Side-chain swaps in a minibinder against a bacterial SRPBCC domain-containing protein

The target is a bacterial SRPBCC domain-containing protein: MTAPIQATTTRTTFRMSTAVSAEIAAPPAAVWALLTDVAAQRRWNSTLTNIDGEIAAGGTVSLVAVASPGRTFKLKVSDVVAGEQMAWSDGFAPMFRGVRTFRLTALPAGGTRFAMDEVFAGLMLPMIAGSLPDFVPIFEAYAADLKRAAETGV

The starting design is a 75-residue minibinder: DEASRRLLIELIRGYIRFIRIFFGPFPNLDDLEAKLVEKFDIFWNLVRAQYDLSDDITKADGLKLLKEAVKAEEQ

The predicted pose of the binder on its target:
């Protein structure tokens, strides 16, 4: 019996944060390989229509989200510690900046705690706040998809 | 003053990029400019609330700078 995967959004005038976590019955290296392989991402990740590029330090990722059809997001990959963390970011302070952070923590029993959060911040956030999609079900699907892929394809 | 004008130009460039990302794509510069003008009061009020621009820079000055920056987007 595992806890349900639940995400939360916290919002203020110039900042919105969404976060999810899940325990995955697979080692961190296996989860990391799925997170950093764009071909694998296209297969397991139901929240994306497409993803390309390099998910590695200094790389660039281009993706199209199901929730935002017709829009390509180009993200810089940074803060990479293999098997542990990375960040994907875009934007231009102070108007708008989005940062998605991935974290993997080894569990004592041999699994992984996966955590993902995304912060949107900036002066112009109020202009779009009412039209942004609900990121809670998107993050829950993301975590559930990764969990399924890691547990079935290790 | 000159520092305030320089800051406003940079903020306008960010505003244009923001509008392209969240309200685009636009088929031409006229449609882009129309959206930028439509939302300009919101942008201006946010800038005035969050930044110390000199009082001699008016909203009309900002709108003129916006239209100049849009023409610089021509390719």
């Amino acid at each position: 019996m595992t806890a349900p995967i639940q995400a939360t959004t916290t919002r203020t005038t110039f900042r919105m944060s969404t976060a999810v976590s899940a325990e995955i019955a697979a080692p961190p290296a296996a989860v990391w390989a799925l997170l950093t392989d764009v071909a694998a991402q296209r297969r397991w990740n139901s929240t994306l229509t497409n993803i390309d590029g390099e998910i590695a330090a200094g790389g660039t990722v281009s993706l199209v989200a199901v929730a935002s059809p017709g829009r390509t997001f180009k993200l810089k990959v940074s803060d990479v510690v293999a098997g542990e963390q990375m960040a994907w970011s875009d934007g231009f302070a102070p108007m708008f900046r989005g940062v998605r952070t991935f974290r993997l923590t080894a569990l004592p029993a041999g699994g992984t705690r996966f955590a993902m959060d995304e912060v949107f911040a900036g002066l112009m956030l109020p202009m779009i706040a009412g039209s942004l999609p609900d990121f809670v079900p998107i993050f829950e699907a993301y975590a559930a998809d990764l969990k399924r892929a890691a547990e079935t394809g290790v | 003053d000159e520092a305030s004008r320089r800051l406003l130009i940079e903020l306008i460039r960010g505003y244009i990029r923001f509008i392209r990302i969240f309200f685009g794509p636009f088929p031409n510069l006229d449609d882009l400019e129309a959206k930028l003008v439509e939302k300009f009061d919101i942008f201006w009020n946010l800038v005035r609330a969050q930044y110390d621009l000199s009082d001699d820079i008016t909203k009309a000055d900002g709108l003129k700078l916006l239209k100049e920056a849009v023409k610089a987007e021509e390719q």

Every structure and binding outcome here is a computed prediction, and nothing has been measured.

Scoring F23M suggests essentially unchanged binding to the target. In the binder's first helix, F23 rests against target M127 and I128, while methionine reaches only M127. A flexible hydrophobic side chain seems an adequate substitute for the ring, but the starting sequence remains the working design.

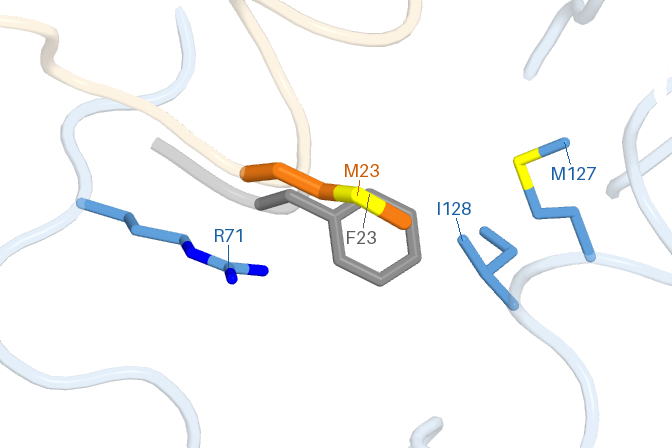
F23M beside target R71, M127 and I128, with the old side chain gray, the new one orange and target residues blue. Here and below, any dashes link polar atoms that lie close in one sampled model; the text counts only contacts that most of the models share.

Swap in Y15R and the binder ends up weaker in the prediction. Arginine still meets target M124 from the first helix, but binder R17 loses its salt bridge to target D90, and several other contacts rearrange. A charged group is probably a poorer partner than an aromatic ring for the target's methionine, and Y15 stays.

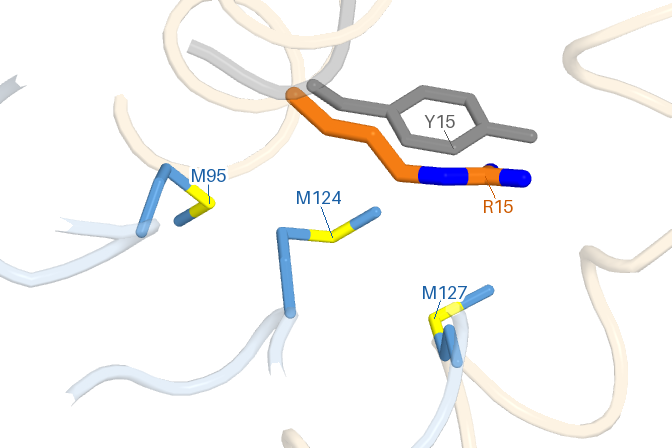
Y15R with target M95, M124 and M127.

The variant carrying F18Y and F23M shows far poorer predicted binding. Binder F18 ordinarily nestles among target F96, M124, M127 and I128, but this candidate cannot be placed reliably on the target. Since F23M alone is neutral, suspicion falls on F18Y or the combination, perhaps because a hydroxyl is costly to bury among nonpolar groups. Neither swap is kept.

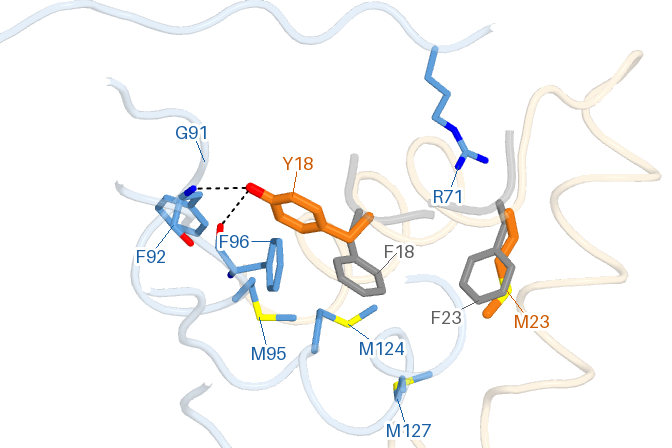
F18Y and F23M with target residues including F96, M124 and M127.

Putting F43W and Y51A in the binder is expected to lower affinity sharply. In the working design, F43 on the second helix lies against target M95 and M124, and loop residue Y51 meets target P94. The candidate has no dependable bound arrangement, so the effects of enlarging one ring and removing the other cannot be separated. Both swaps are dropped.

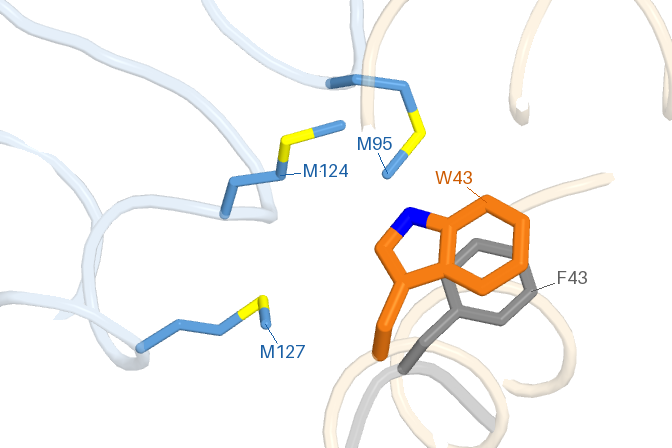
F43W with target M95, M124 and M127.

L46A likely favors complex formation, according to the prediction. Alanine keeps leucine's contacts with target F14 and L123, and binder A49, a turn along the second helix, now reaches target F14 too. The smaller side chain may let the helix settle closer. The gain comes even though binder R17 loses its salt bridge to target D90, and binder F18 and F23 lose target M127 and I128, respectively. L46A enters the working design.

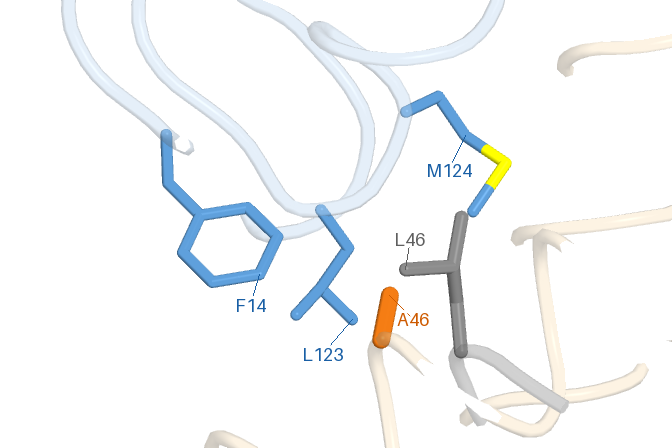
L46A with target F14, L123 and M124.

F43W on its own is worth a look, because it is predicted to impair binding. Phenylalanine touches both target M95 and M124, whereas tryptophan holds only M124, and binder F22 also parts from target F96. The larger ring seems to fit the two methionines less well, so F43 stays.

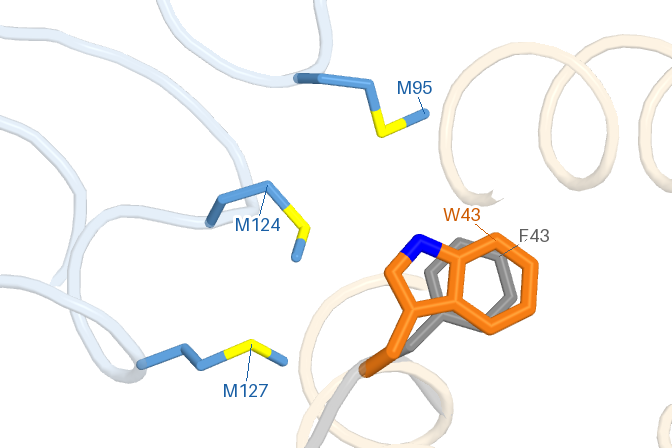
F43W beside target M95, M124 and M127.

Scoring L36A suggests that predicted binding stays about the same. Neither side chain at this second-helix position makes lasting contact with the target. Binder F22 again loses target F96, this time at no evident cost, which hints that this contact matters little. The working design keeps L36.

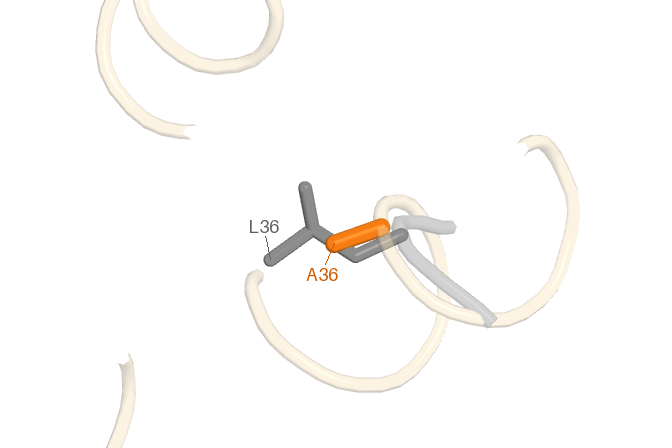
L36A, with no target residue near enough to draw.

Swap in A46F and Y51F and the modelled binding ends up far weaker. Binder F46 adds target M124 and P126 to alanine's partners, and the ring at position 51 moves from target L123, its partner in the working design, to P94. Binder F18 regains target M127, but binder A49 loses target F14. Bulk at 46 may prop the helix away despite the added contacts, although neither swap is isolated. Both are discarded.

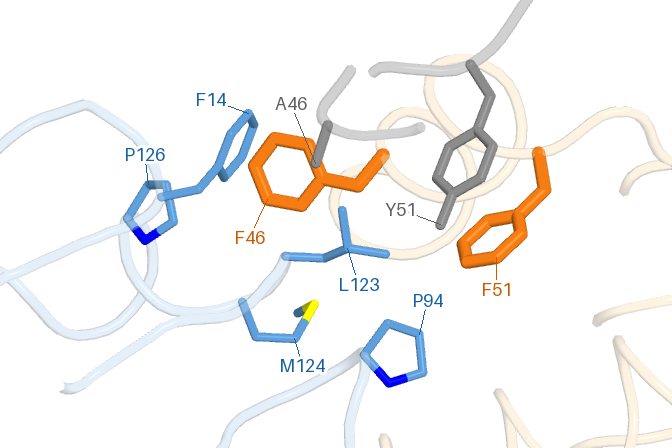
A46F and Y51F with target F14, P94, L123, M124 and P126.

The variant with F18W and F43A shows far poorer computed binding. Binder F18 and F43 normally share target M95 and M124, approaching from different helices. Enlarging one ring could crowd that patch while removing the other leaves a hollow, but there is no trustworthy model of the complex to confirm either idea. Both phenylalanines stay.

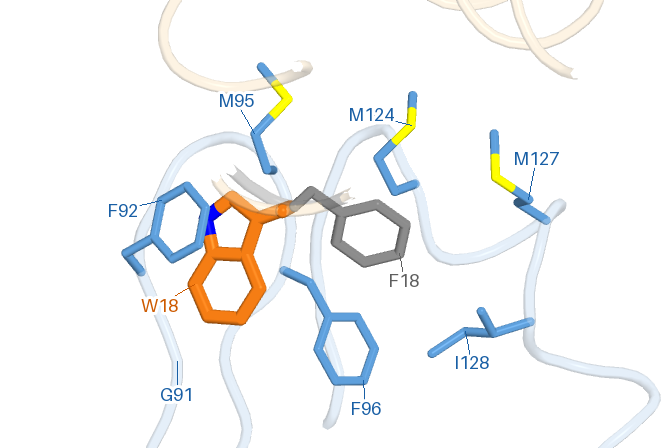
F18W laid onto the earlier design's pose, with target residues including M95, F96, M124 and I128.

Together, F22Q and F23Y in the binder are expected to raise affinity for the target. On the first helix, glutamine keeps the contact F22 makes with target I128 and gives up F96. Tyrosine only grazes target M127 and I128, where F23 sits against M127. More polar side chains may suit what looks like the rim of the site, but the thinner contacts do not explain the gain, and neither swap can take sole credit. Both join L46A in the working design.

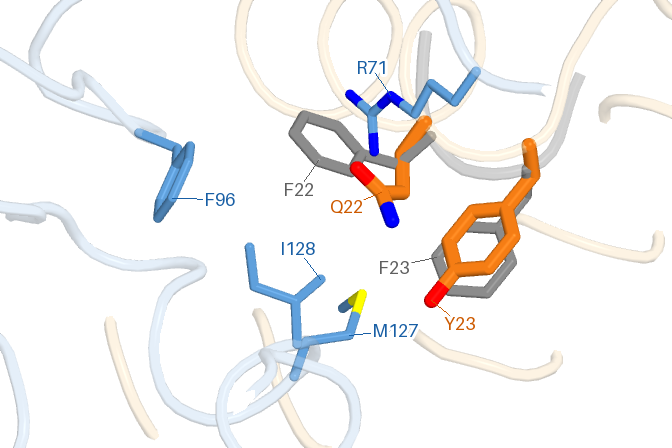
F22Q and F23Y with target R71, F96, M127 and I128.

Y15I likely disfavors complex formation, as modelled. Isoleucine still touches target M124, but binder F43 slips off target M95. With arginine also falling short here, the inference is that the shape of the tyrosine ring supports the surrounding packing in a way neither replacement does. Y15 is retained.

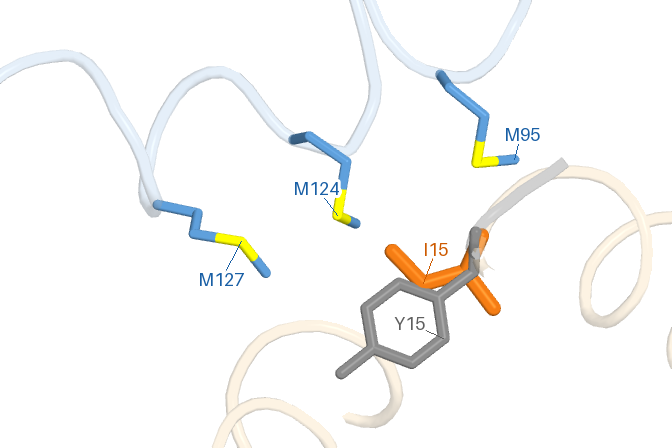
Y15I with target M95, M124 and M127.

The pairing of G14F and R17W is worth a look, because it severely impairs predicted binding. In the working design's first helix, G14 skims target F92 and M95, and R17 leans on target F92. The candidate yields no reliable placement. There may be too little room for two large rings, but that is conjecture, and both swaps are left behind.

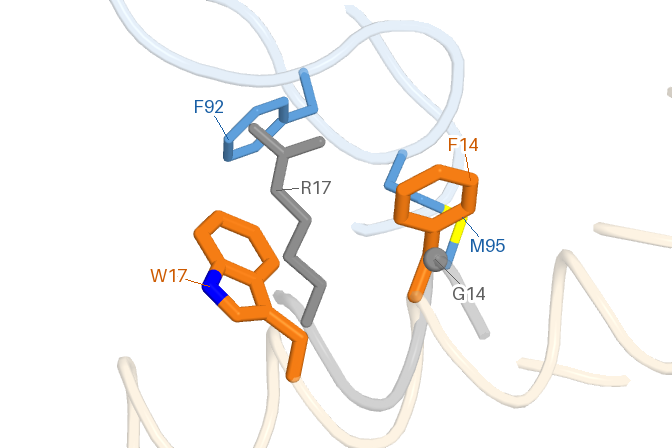
Binder swaps G14F and R17W with target F92 and M95.

Scoring R17E with F18R points to much poorer predicted binding. One swap reverses the charge beside target F92, and the other puts a charge where binder F18 contacts target M95, F96, M124 and I128. No convincing complex emerges. Burying arginine in that oily patch is a plausible cause, though the glutamate may contribute, and neither is adopted.

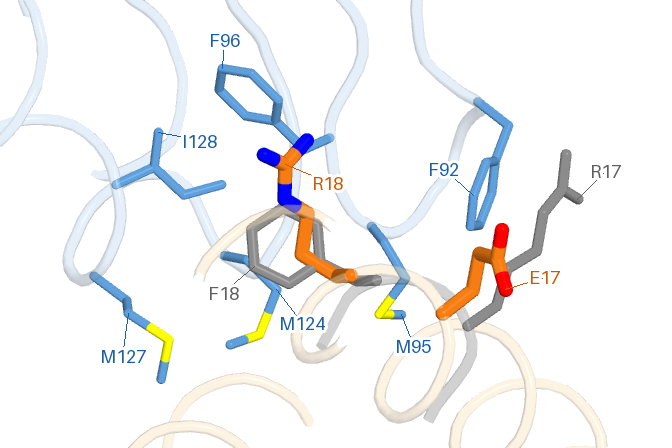
F18R and R17E with target residues including F92, M95, F96 and I128.

Swap in L11V and Q22S and the binder is predicted to end up much weaker. On the first helix, L11 presses against target M95, whereas valine only brushes M95 and L123. Serine loses the hold that binder Q22 has on target I128. Both replacements may simply be too short, though their shares of the loss are unknown. The working design is unchanged.

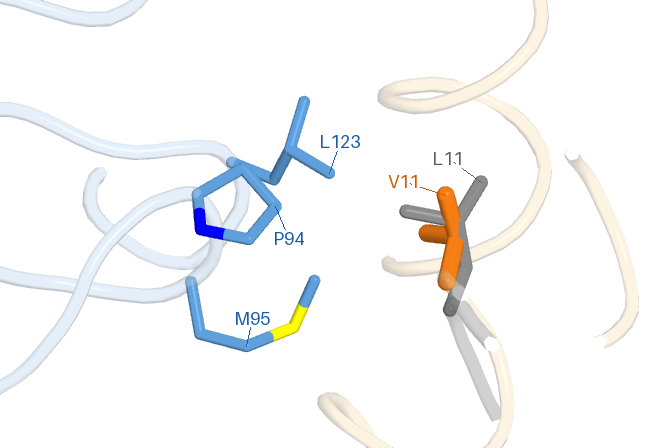
L11V with target P94, M95 and L123.

The A46V and Q50R variant shows far poorer modelled binding. Both second-helix positions still contact target F14 and L123, yet binder A49 loses target F14, as it does in the candidate containing A46F. That fits a preference for a small residue at 46, although the new charge at 50 could also be responsible. Neither swap carries forward.

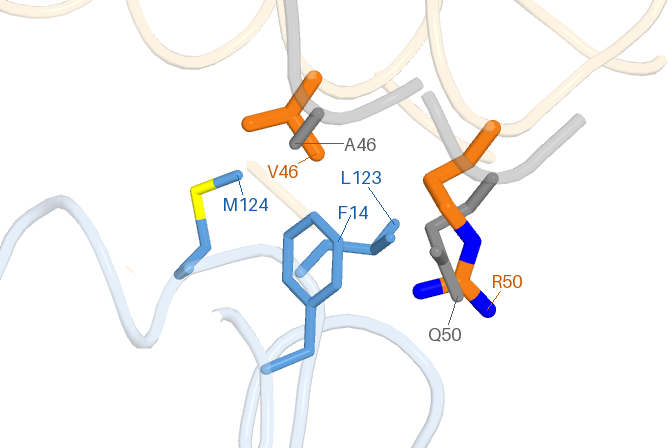
A46V and Q50R with target F14, L123 and M124.

Introducing G14N and I19V in the binder is expected to lower affinity. Asparagine sits more fully against target F92 and M95 than glycine does, while valine loses the faint touch of I19 on target M127. Binder Y23 gains target M127, but binder L11 loses target M95. A polar amide may be displacing a better hydrophobic contact, though the two first-helix swaps cannot be disentangled. Both are set aside.

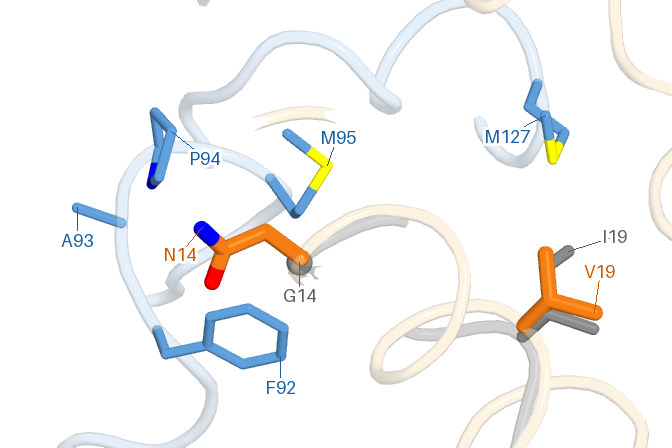
G14N and I19V with target F92, A93, P94, M95 and M127.

I42V likely leaves complex formation about where it is, going by the prediction. Isoleucine on the second helix contacts target M127, and valine contacts both P126 and M127. Either branched hydrophobic residue appears to serve, and the working design keeps I42.

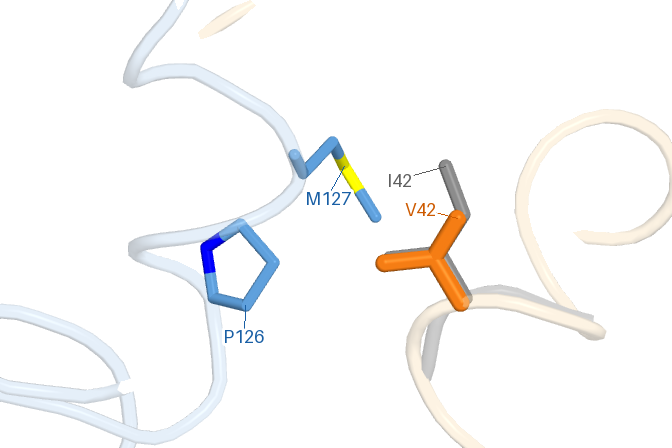
I42V with target P126 and M127.

L11I is worth a look, because it impairs computed binding without changing side-chain size. Like valine, isoleucine makes only glancing contact with target M95 and L123, where leucine rests firmly on M95. Both replacements branch next to the backbone, which suggests that shape matters here more than length alone. L11 stays.

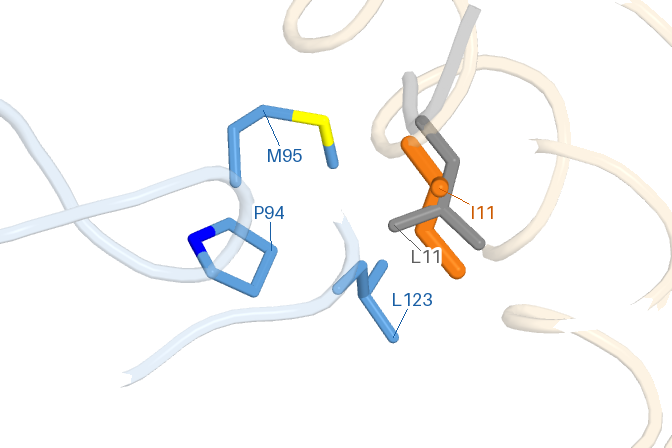
L11I with target P94, M95 and L123.

The best design overall carries L46A, F22Q and F23Y, has a confidently modelled interface, and is predicted to bind far better than the start: DEASRRLLIELIRGYIRFIRIQYGPFPNLDDLEAKLVEKFDIFWNAVRAQYDLSDDITKADGLKLLKEAVKAEEQ

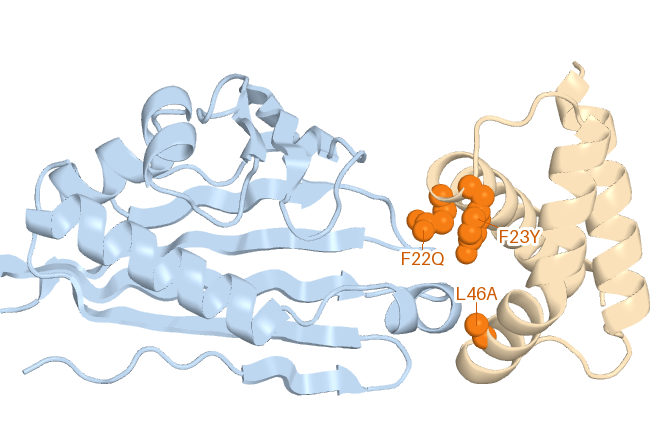
The whole final complex, with the target pale blue, the binder pale orange and the side chains changed by L46A, F22Q and F23Y as orange spheres.

The predictions favor a binder that fits closely against a hydrophobic, methionine-rich surface. At the center, binder F18 contacts target M95, F96, M124 and I128, and binder F43 spans target M95 and M124. Binder L11 on target M95 and binder Y15 on target M124 complete that core. The favored side chains are phenylalanine at 18 and 43, leucine at 11 and tyrosine at 15, although the evidence for 18 comes entirely from paired swaps.

Around the core, binder A46, A49, Q50 and Y51 cover the patch formed by target F14 and L123, and the predictions favor a small residue at 46. Binder K39 and I42 meet target M127, with valine tolerated at 42, and binder R17 lies against target F92 with no apparent need for its salt bridge. Near target M127 and I128, the binder's Q22 and Y23 are favored as a pair over two phenylalanines.

The predictions argue against side chains that branch next to the backbone at binder position 11, arginine or isoleucine at 15, and tryptophan at 43. With less certainty, they also argue against added bulk at 14 or 46 and against polarity, charge or a larger ring at 18. Extra contacts alone do not signal better predicted binding, so the favored course is to preserve the fit of the core and adjust its edges.